# Designing a minibinder against LptE

The target is the LPS-assembly lipoprotein LptE.

Target sequence: MARPLPNCALVLTNEQESQRAATYTGGSRSAEYELTTVLNYTVEGQNDTVLLEDKLQVQKYYVYDGNNINGSGQEAVQVRQEMRRDLVQGMMVRLQQLTPVRLQDLQHKADERAKAEARALQEAQRIQDETPQQSPLEVPAP

Starting binder sequence: ESLIKEIAEDLKELFKSLPSLGGIKVKVKKPKKSKSLIDALYIKFLAEEAAEEDDPKKKKYIIEKLREAISDYLNQ

A model of the two together, with the target as the first chain:
């Protein structure tokens, strides 16, 4: 089922980074933090309709070693690159799980919601058209 | 360059080489200016190490690394 997905767009909508302390070991000169990056995205179908909205999360540990400051700087570069790579790989996996049938179902559901909203708007307009208009600038004749 | 834009470019290149994903357009919606949390943590630890170091030579070395890290951070 590795057929190309039809006419859709991946929209990256937000990216957020956070951290929390994981472990302090080996005295005062080293620290370990769990880093989390969350990437929010949507998949859009026909007419720029949002078919699904989801998020992708990756986690990596960053270790600072005060006894190797230069190495700790290089590890920061490497961990940043690994998180970037992991997000790209995770996104690829998510998109490969989508099928044309699933996208067609999502598109149909979105189109049905749009039809229902259009009918509701038409009903609201009909009710409004039945309401007499009155200009605030006109004074009724005595 | 923000991480979200870098990921978008990586995905565009990757999709060119994958038959199942090659028709997907990649967009970025109003990306926020993104600062690297890892680089900020490295700077934080250097500052803490500099504050706690009593040896003038070691302190000077840590401060120099801190200056370099801040410069790199600001120029990205």
């Amino acid at each position: 089922m590795a057929r190309p997905l039809p006419n859709c767009a991946l929209v990256l909508t937000n990216e957020q980074e956070s951290q929390r302390a994981a472990t302090y070991t080996g005295g005062s000169r080293s620290a370990e933090y769990e880093l989390t990056t969350v990437l929010n995205y949507t998949v859009e179908g026909q007419n720029d309709t949002v078919l699904l909205e989801d998020k992708l999360q990756v986690q990596k540990y960053y270790v600072y070693d005060g006894n190797n400051i230069n190495g700790s700087g290089q590890e920061a570069v490497q961990v940043r690159q690994e998180m970037r790579r992991d997000l790209v790989q995770g996104m690829m996996v998510r998109l490969q799980q989508l099928t044309p049938v699933r996208l067609q179902d999502l598109q149909h559901k979105a189109d049905e919601r749009a039809k229902a909203e259009a009918r509701a708007l038409q009903e609201a307009q009909r009710i409004q058209d039945e309401t007499p208009q009155q200009s605030p600038l006109e004074v009724p004749a005595p | 360059e923000s991480l979200i834009k870098e990921i978008a470019e990586d995905l565009k290149e990757l999709f060119k080489s994958l038959p199942s994903l090659g028709g997907i357009k990649v967009k970025v919606k109003k990306p926020k200016k993104s600062k690297s949390l890892i680089d900020a943590l490295y700077i934080k630890f250097l500052a803490e190490e500099a504050a706690e170091e009593d040896d003038p030579k070691k302190k000077k070395y840590i401060i120099e690394k801190l200056r370099e890290a801040i410069s790199d951070y600001l120029n990205q």

All structures here are computed, and each verdict on whether binding rises, falls or holds comes from calculation rather than measurement.

## The strand and its neighbors

What happens when the binder receives P19V, K25Y and Y61H? Loop residue P19 grazes target P4, strand residue K25 pairs with the backbone of target C8 and L10 and touches A9, and Y61 in helix 3 hydrogen-bonds to target N70.

The calculation disfavors this candidate, so the starting design remains the parent, the best design so far. V19 changes little, and Y25 keeps the pairing while trading A9 for N7. The shorter H61 loses its hydrogen bond, one possible cause.

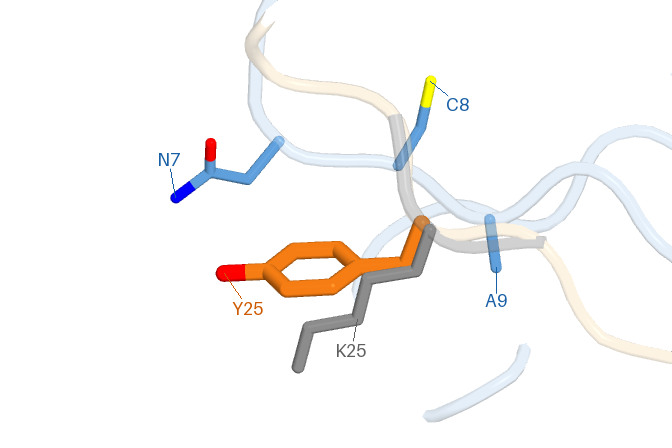
K25Y near target N7, C8 and A9, with the old side chain gray, the new one orange and target residues blue. Only one of the repeated predictions is pictured each time, with dashes for its possible hydrogen bonds; the discussion ignores those that don't recur across predictions.

How does I24F fare alongside Y42K? Binder I24, just before the strand, touches target L5, C8 and A9. Y42 in helix 2 lies against target Y64, S72 and G73 and hydrogen-bonds to the backbone of I69.

The pair is predicted to impair binding. F24 reaches target C8, V43 and L95, but K42 finds no stable partner. Losing the tyrosine's ring and hydroxyl probably matters.

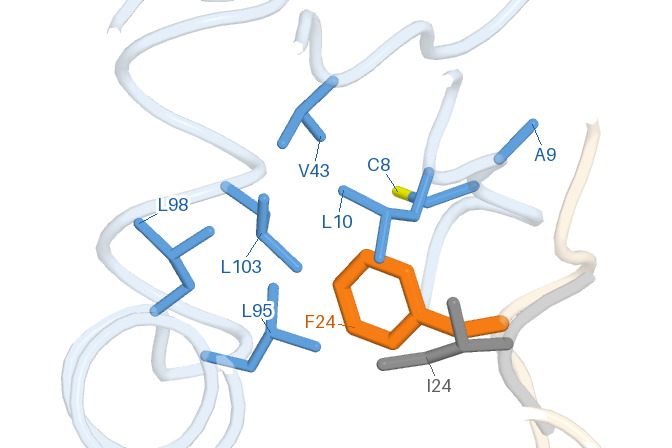
I24F with target C8, V43, L95 and nearby residues.

## Helix 1

What follows from E6D and L11F? Binder E6 forms a salt bridge with target R84, and L11 rests on target V88 and M91.

These replacements are expected to hurt. D6 keeps the bridge and F11 adds target L10, but binder I7 loses target V88. The larger ring may disturb how the helix sits.

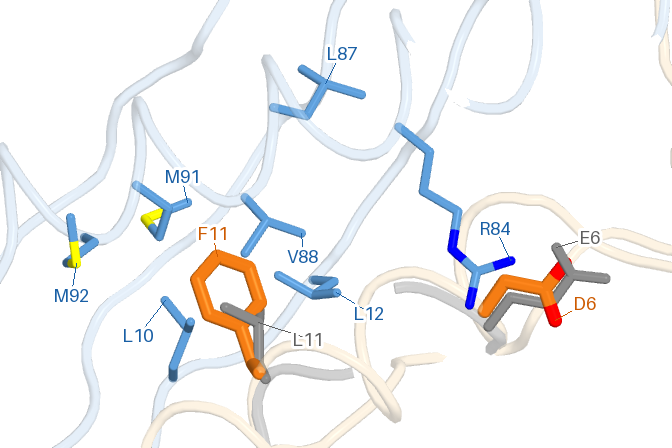
L11F and E6D with target L10, R84, V88 and M91.

What is the effect of L14D with K35D? Binder L14 contacts target M92, while loop residue K35 only brushes target E17.

The calculation strongly disfavors them and yields no reliable binding arrangement. A carboxylate beside nonpolar M92 is a plausible cause, though D35 could also repel E17.

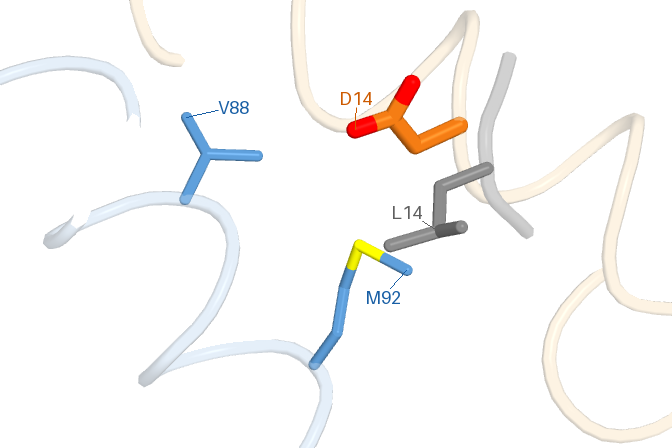
L14D beside target V88 and M92.

## Helix 2 and the strand

How does the binder respond to I38V and E49H in helix 2? I38 sits among target L35, Y62, A76 and V79. E49 forms a salt bridge with target R29 and touches Y64.

This candidate is predicted to improve binding and becomes the parent. V38 keeps its neighbors and adds target R80. H49 gives up the bridge but contacts target R29, G66 and I69 and hydrogen-bonds to Y64. A ring that both packs and hydrogen-bonds may suit this spot, although neither replacement is tested alone.

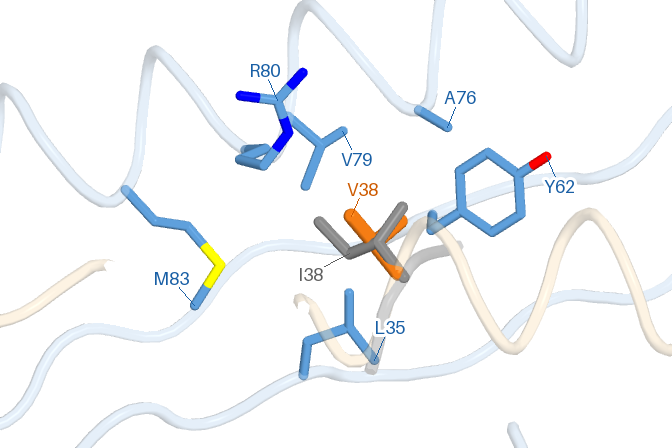
I38V with target L35, Y62, A76, V79 and R80.

What do G23Y and K27F do? Binder G23 lightly contacts target L5 and C8 from the loop. Strand residue K27 pairs with the backbone of target L10 and L12 and touches V11.

They are predicted to be harmless but no better, so the parent stays. Y23 spreads over target L5, P6, C8 and L103, and F27 keeps the pairing while adding A9. The contacts do not explain why the extra packing brings no gain.

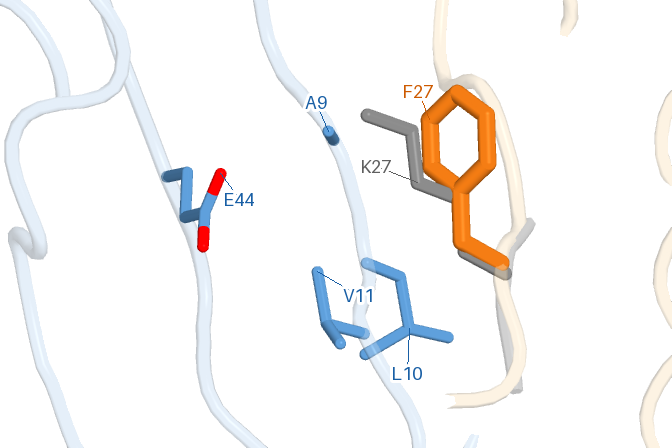
K27F with target A9, L10, V11 and E44.

What comes of S36D, F45S and L46M together? Binder S36 touches target R80 just before helix 2. Within that helix, F45 nestles against target A31, Y33, Y62 and Y64, and L46 meets Y64.

The set is expected to hurt considerably. None of the new residues holds a lasting contact. Serine may be too short to reach the tyrosines, but the three effects cannot be separated.

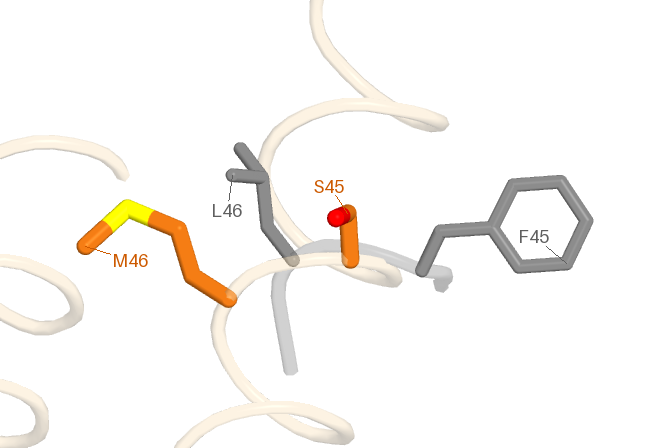
F45S and L46M, with the old binder overlaid on the new pose and no target residue near enough to draw.

Where do I24V and D39Q lead? In this parent, binder I24 touches target C8, and D39 in helix 2 makes a salt bridge with target R80.

The calculation favors the pair, and both are carried forward. V24 contacts target L5 and C8, while Q39 merely skims A76 and V77. Target R80 now forms a salt bridge with binder E6 and a hydrogen bond with the backbone of E1. Removing the charge at 39 may free this arginine to hold helix 1.

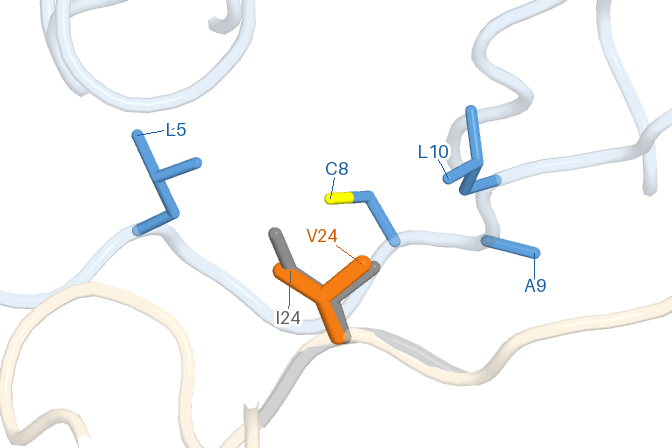
I24V with target L5, C8, A9 and L10.

## The face of helix 1

What results from D10Y, L11E and L41V? Binder D10 forms a salt bridge with target R84 and touches V88, L11 lies on target V88 and M91, and L41 in helix 2 meets target Q19 and Y33.

They are predicted to be very harmful, leaving no dependable model of the complex. Putting a charge on a nonpolar patch while removing a salt bridge is probably costly, and the shorter V41 may contribute.

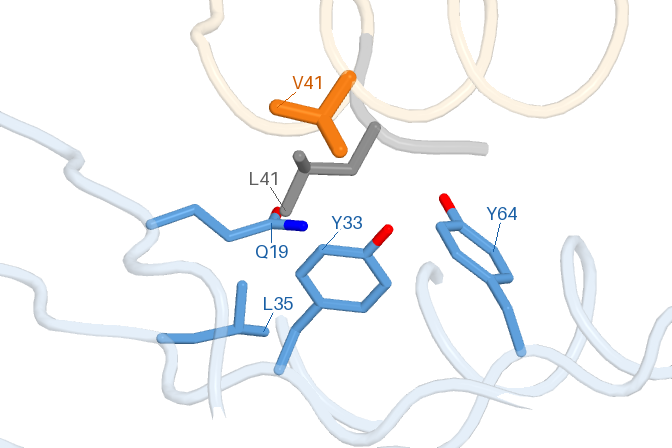
L41V with target Q19, Y33, L35 and Y64.

How do S2Q and L3Q play out at the binder's N-terminus? S2 makes slight contact with target R80, and L3 leans on target E15 and R84.

The calculation disfavors this candidate. Q2 has no persistent partner. Q3 hydrogen-bonds to target E15 and E17, but binder I7 loses target L87 and V88. The new polar bonds apparently do not repay the lost packing.

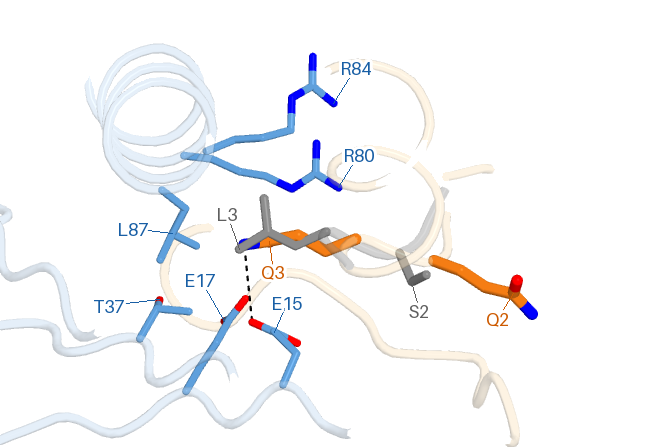
L3Q and S2Q with target E15, E17, R80 and R84.

What about L11A combined with L14I? Binder L11 covers target V88 and M91, and L14 covers target M92.

These replacements are predicted to impair binding. Both new side chains only graze the target, and binder I7 and D10 lose target V88. Alanine is shorter and isoleucine branches nearer the backbone, so nonpolar character probably needs leucine's reach here too.

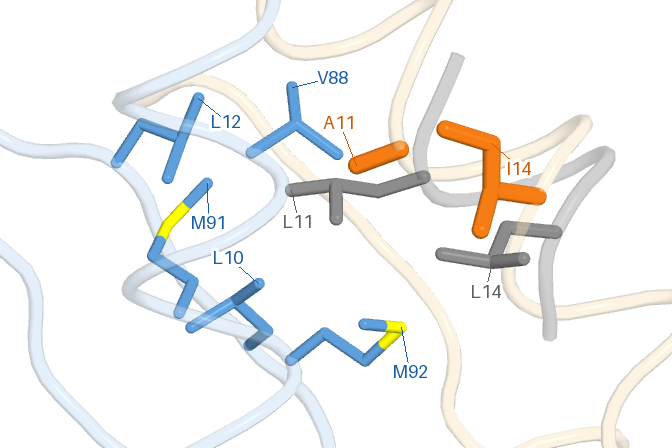
L11A and L14I with target V88, M91 and M92.

## Helix 2 and the target's tyrosines

What is the verdict on S20A, F45N and D72E? Binder loop residue S20 makes a backbone hydrogen bond with target L5, F45 contacts target A31, Y33, Y62 and Y64, and D72 in helix 3 has no regular partner.

The set is expected to help and becomes the parent. A20 keeps the backbone bond, and E72 stays clear of the target. N45 touches target Y33 and Y64 and hydrogen-bonds to Y33. An aromatic ring is thus not required: an amide that reaches the tyrosines may serve well, though the gain belongs to the set.

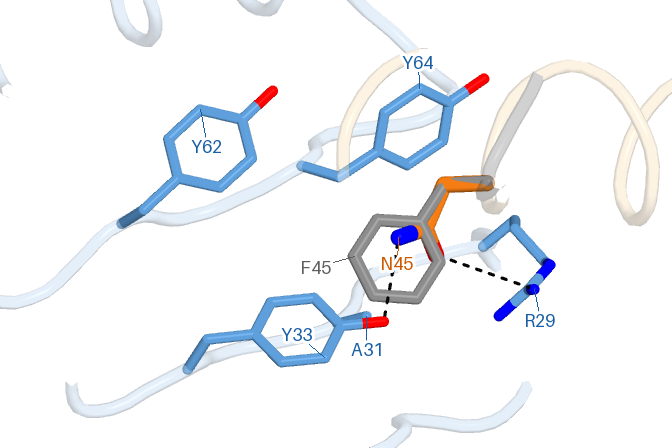
F45N with target A31, Y33, Y62 and Y64.

How do L21I, V38A and L41F compare with this parent? Binder loop residue L21 touches target L5 and L95. V38 meets target L35, Y62 and A76, and L41 meets target Q19, Y33 and Y62.

They are predicted to be harmful. I21 loses L95, A38 trades L35 for V79, and F41 adds L35. Binder K44 also loses its hydrogen bond to target Y33. The larger ring may not make up for thinner packing at 21 and 38.

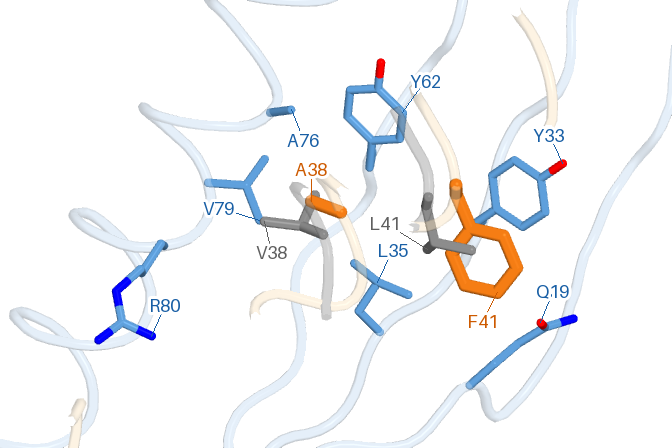
V38A and L41F with target Q19, Y33, L35, Y62 and A76.

What happens with K27N, L46K and K58I? Besides pairing through its backbone, binder K27 touches target A9 and V11. L46 rests on target Y64, and K58 in helix 3 brushes target G66, N67 and I69.

This candidate is predicted to impair binding severely. N27 keeps only the backbone bonds, K46 and I58 make no lasting contact, and the binder shifts, with helix 1 losing target R80. Lost side-chain packing at 27 and 46 may underlie the shift.

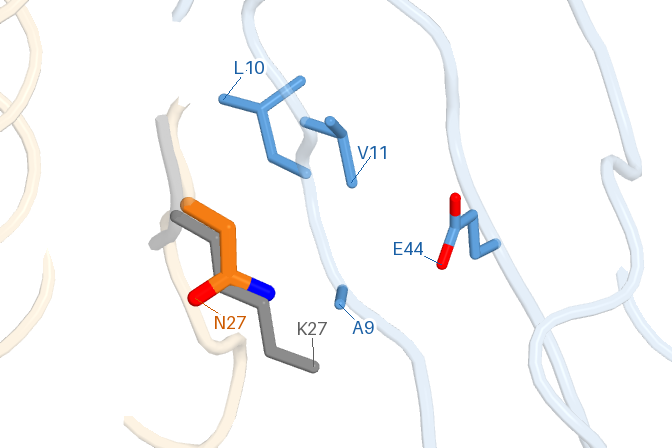
K27N with target A9, L10, V11 and E44.

What do L46H and H49F bring? Binder L46 touches target Y64, while H49 hydrogen-bonds to it and also contacts target R29, G66 and I69.

The calculation disfavors them by a wide margin. H46 now hydrogen-bonds to Y64 and touches I69, but F49 retains only packing with Y64 and G66. Binder Y42 also loses its bond to the backbone of target I69. The polar ring seems better placed at 49 than at 46.

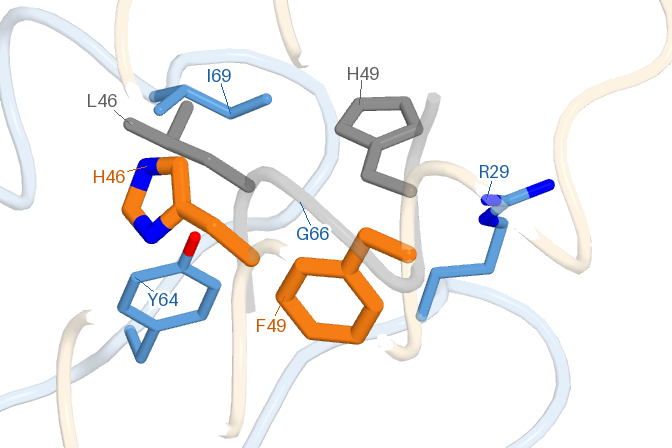
H49F and L46H with target R29, Y64, G66 and I69.

How does L18Q fare with L46M? Binder loop residue L18 has only a glancing contact with target M92, and L46 lies against target Y64.

Predicted binding is about unchanged, and the parent is kept. Q18 touches M92, and M46 reaches both Y64 and I69. Methionine appears tolerated at 46, which suggests that F45S or S36D drove the loss when it appeared earlier.

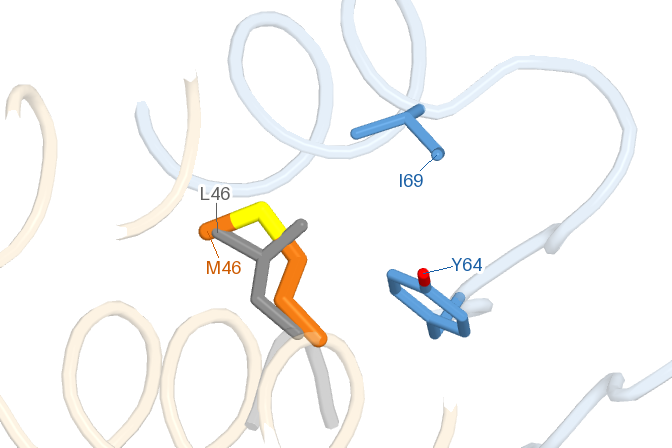
L46M beside target Y64 and I69.

## The whole interface

The best design carries S20A, I24V, I38V, D39Q, F45N, E49H and D72E, and is predicted to bind far better than the start, with a confidently modelled interface.

Final binder sequence: ESLIKEIAEDLKELFKSLPALGGVKVKVKKPKKSKSLVQALYIKNLAEHAAEEDDPKKKKYIIEKLREAISEYLNQ

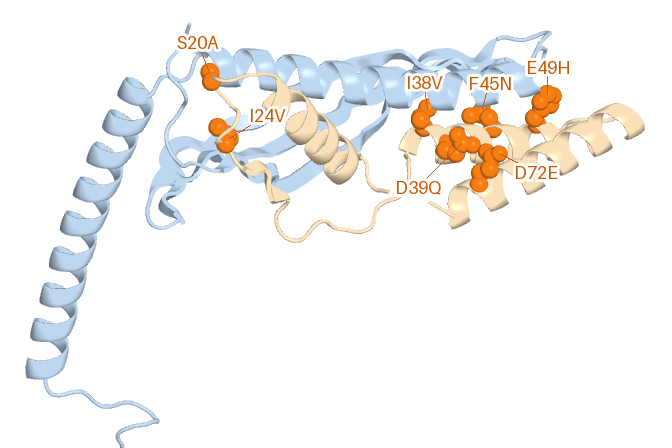
The final complex, with the target pale blue, the binder pale orange and side chains that differ from the start as orange spheres.

Because replacements come in groups, preferences at single positions are inferences. In helix 1, the predictions favor aliphatic binder residues at 3, 4, 7, 11 and 14, with leucines at 11 and 14 covering target V88, M91 and M92. Acidic E6 and D10 engage target R80 and R84. Candidates with a charge at 11 or 14 fare especially poorly, and those with alanine or phenylalanine at 11 also lose ground.

Along the strand, the predictions favor keeping the backbone pairing of binder positions 25, 27 and 29 with target C8, L10 and L12. Lysine or phenylalanine at 27 can also cover target A9 and V11, while valine suits position 24.

In helix 2, they favor valine at binder position 38, neutral glutamine at 39, leucine at 41, and leucine or methionine at 46. Around target Y33, Y64 and I69, the calculation prefers side chains that both pack and hydrogen-bond: binder Y42, N45 and H49. It argues against combinations that put lysine at 42 or 46, serine at 45 or phenylalanine at 49.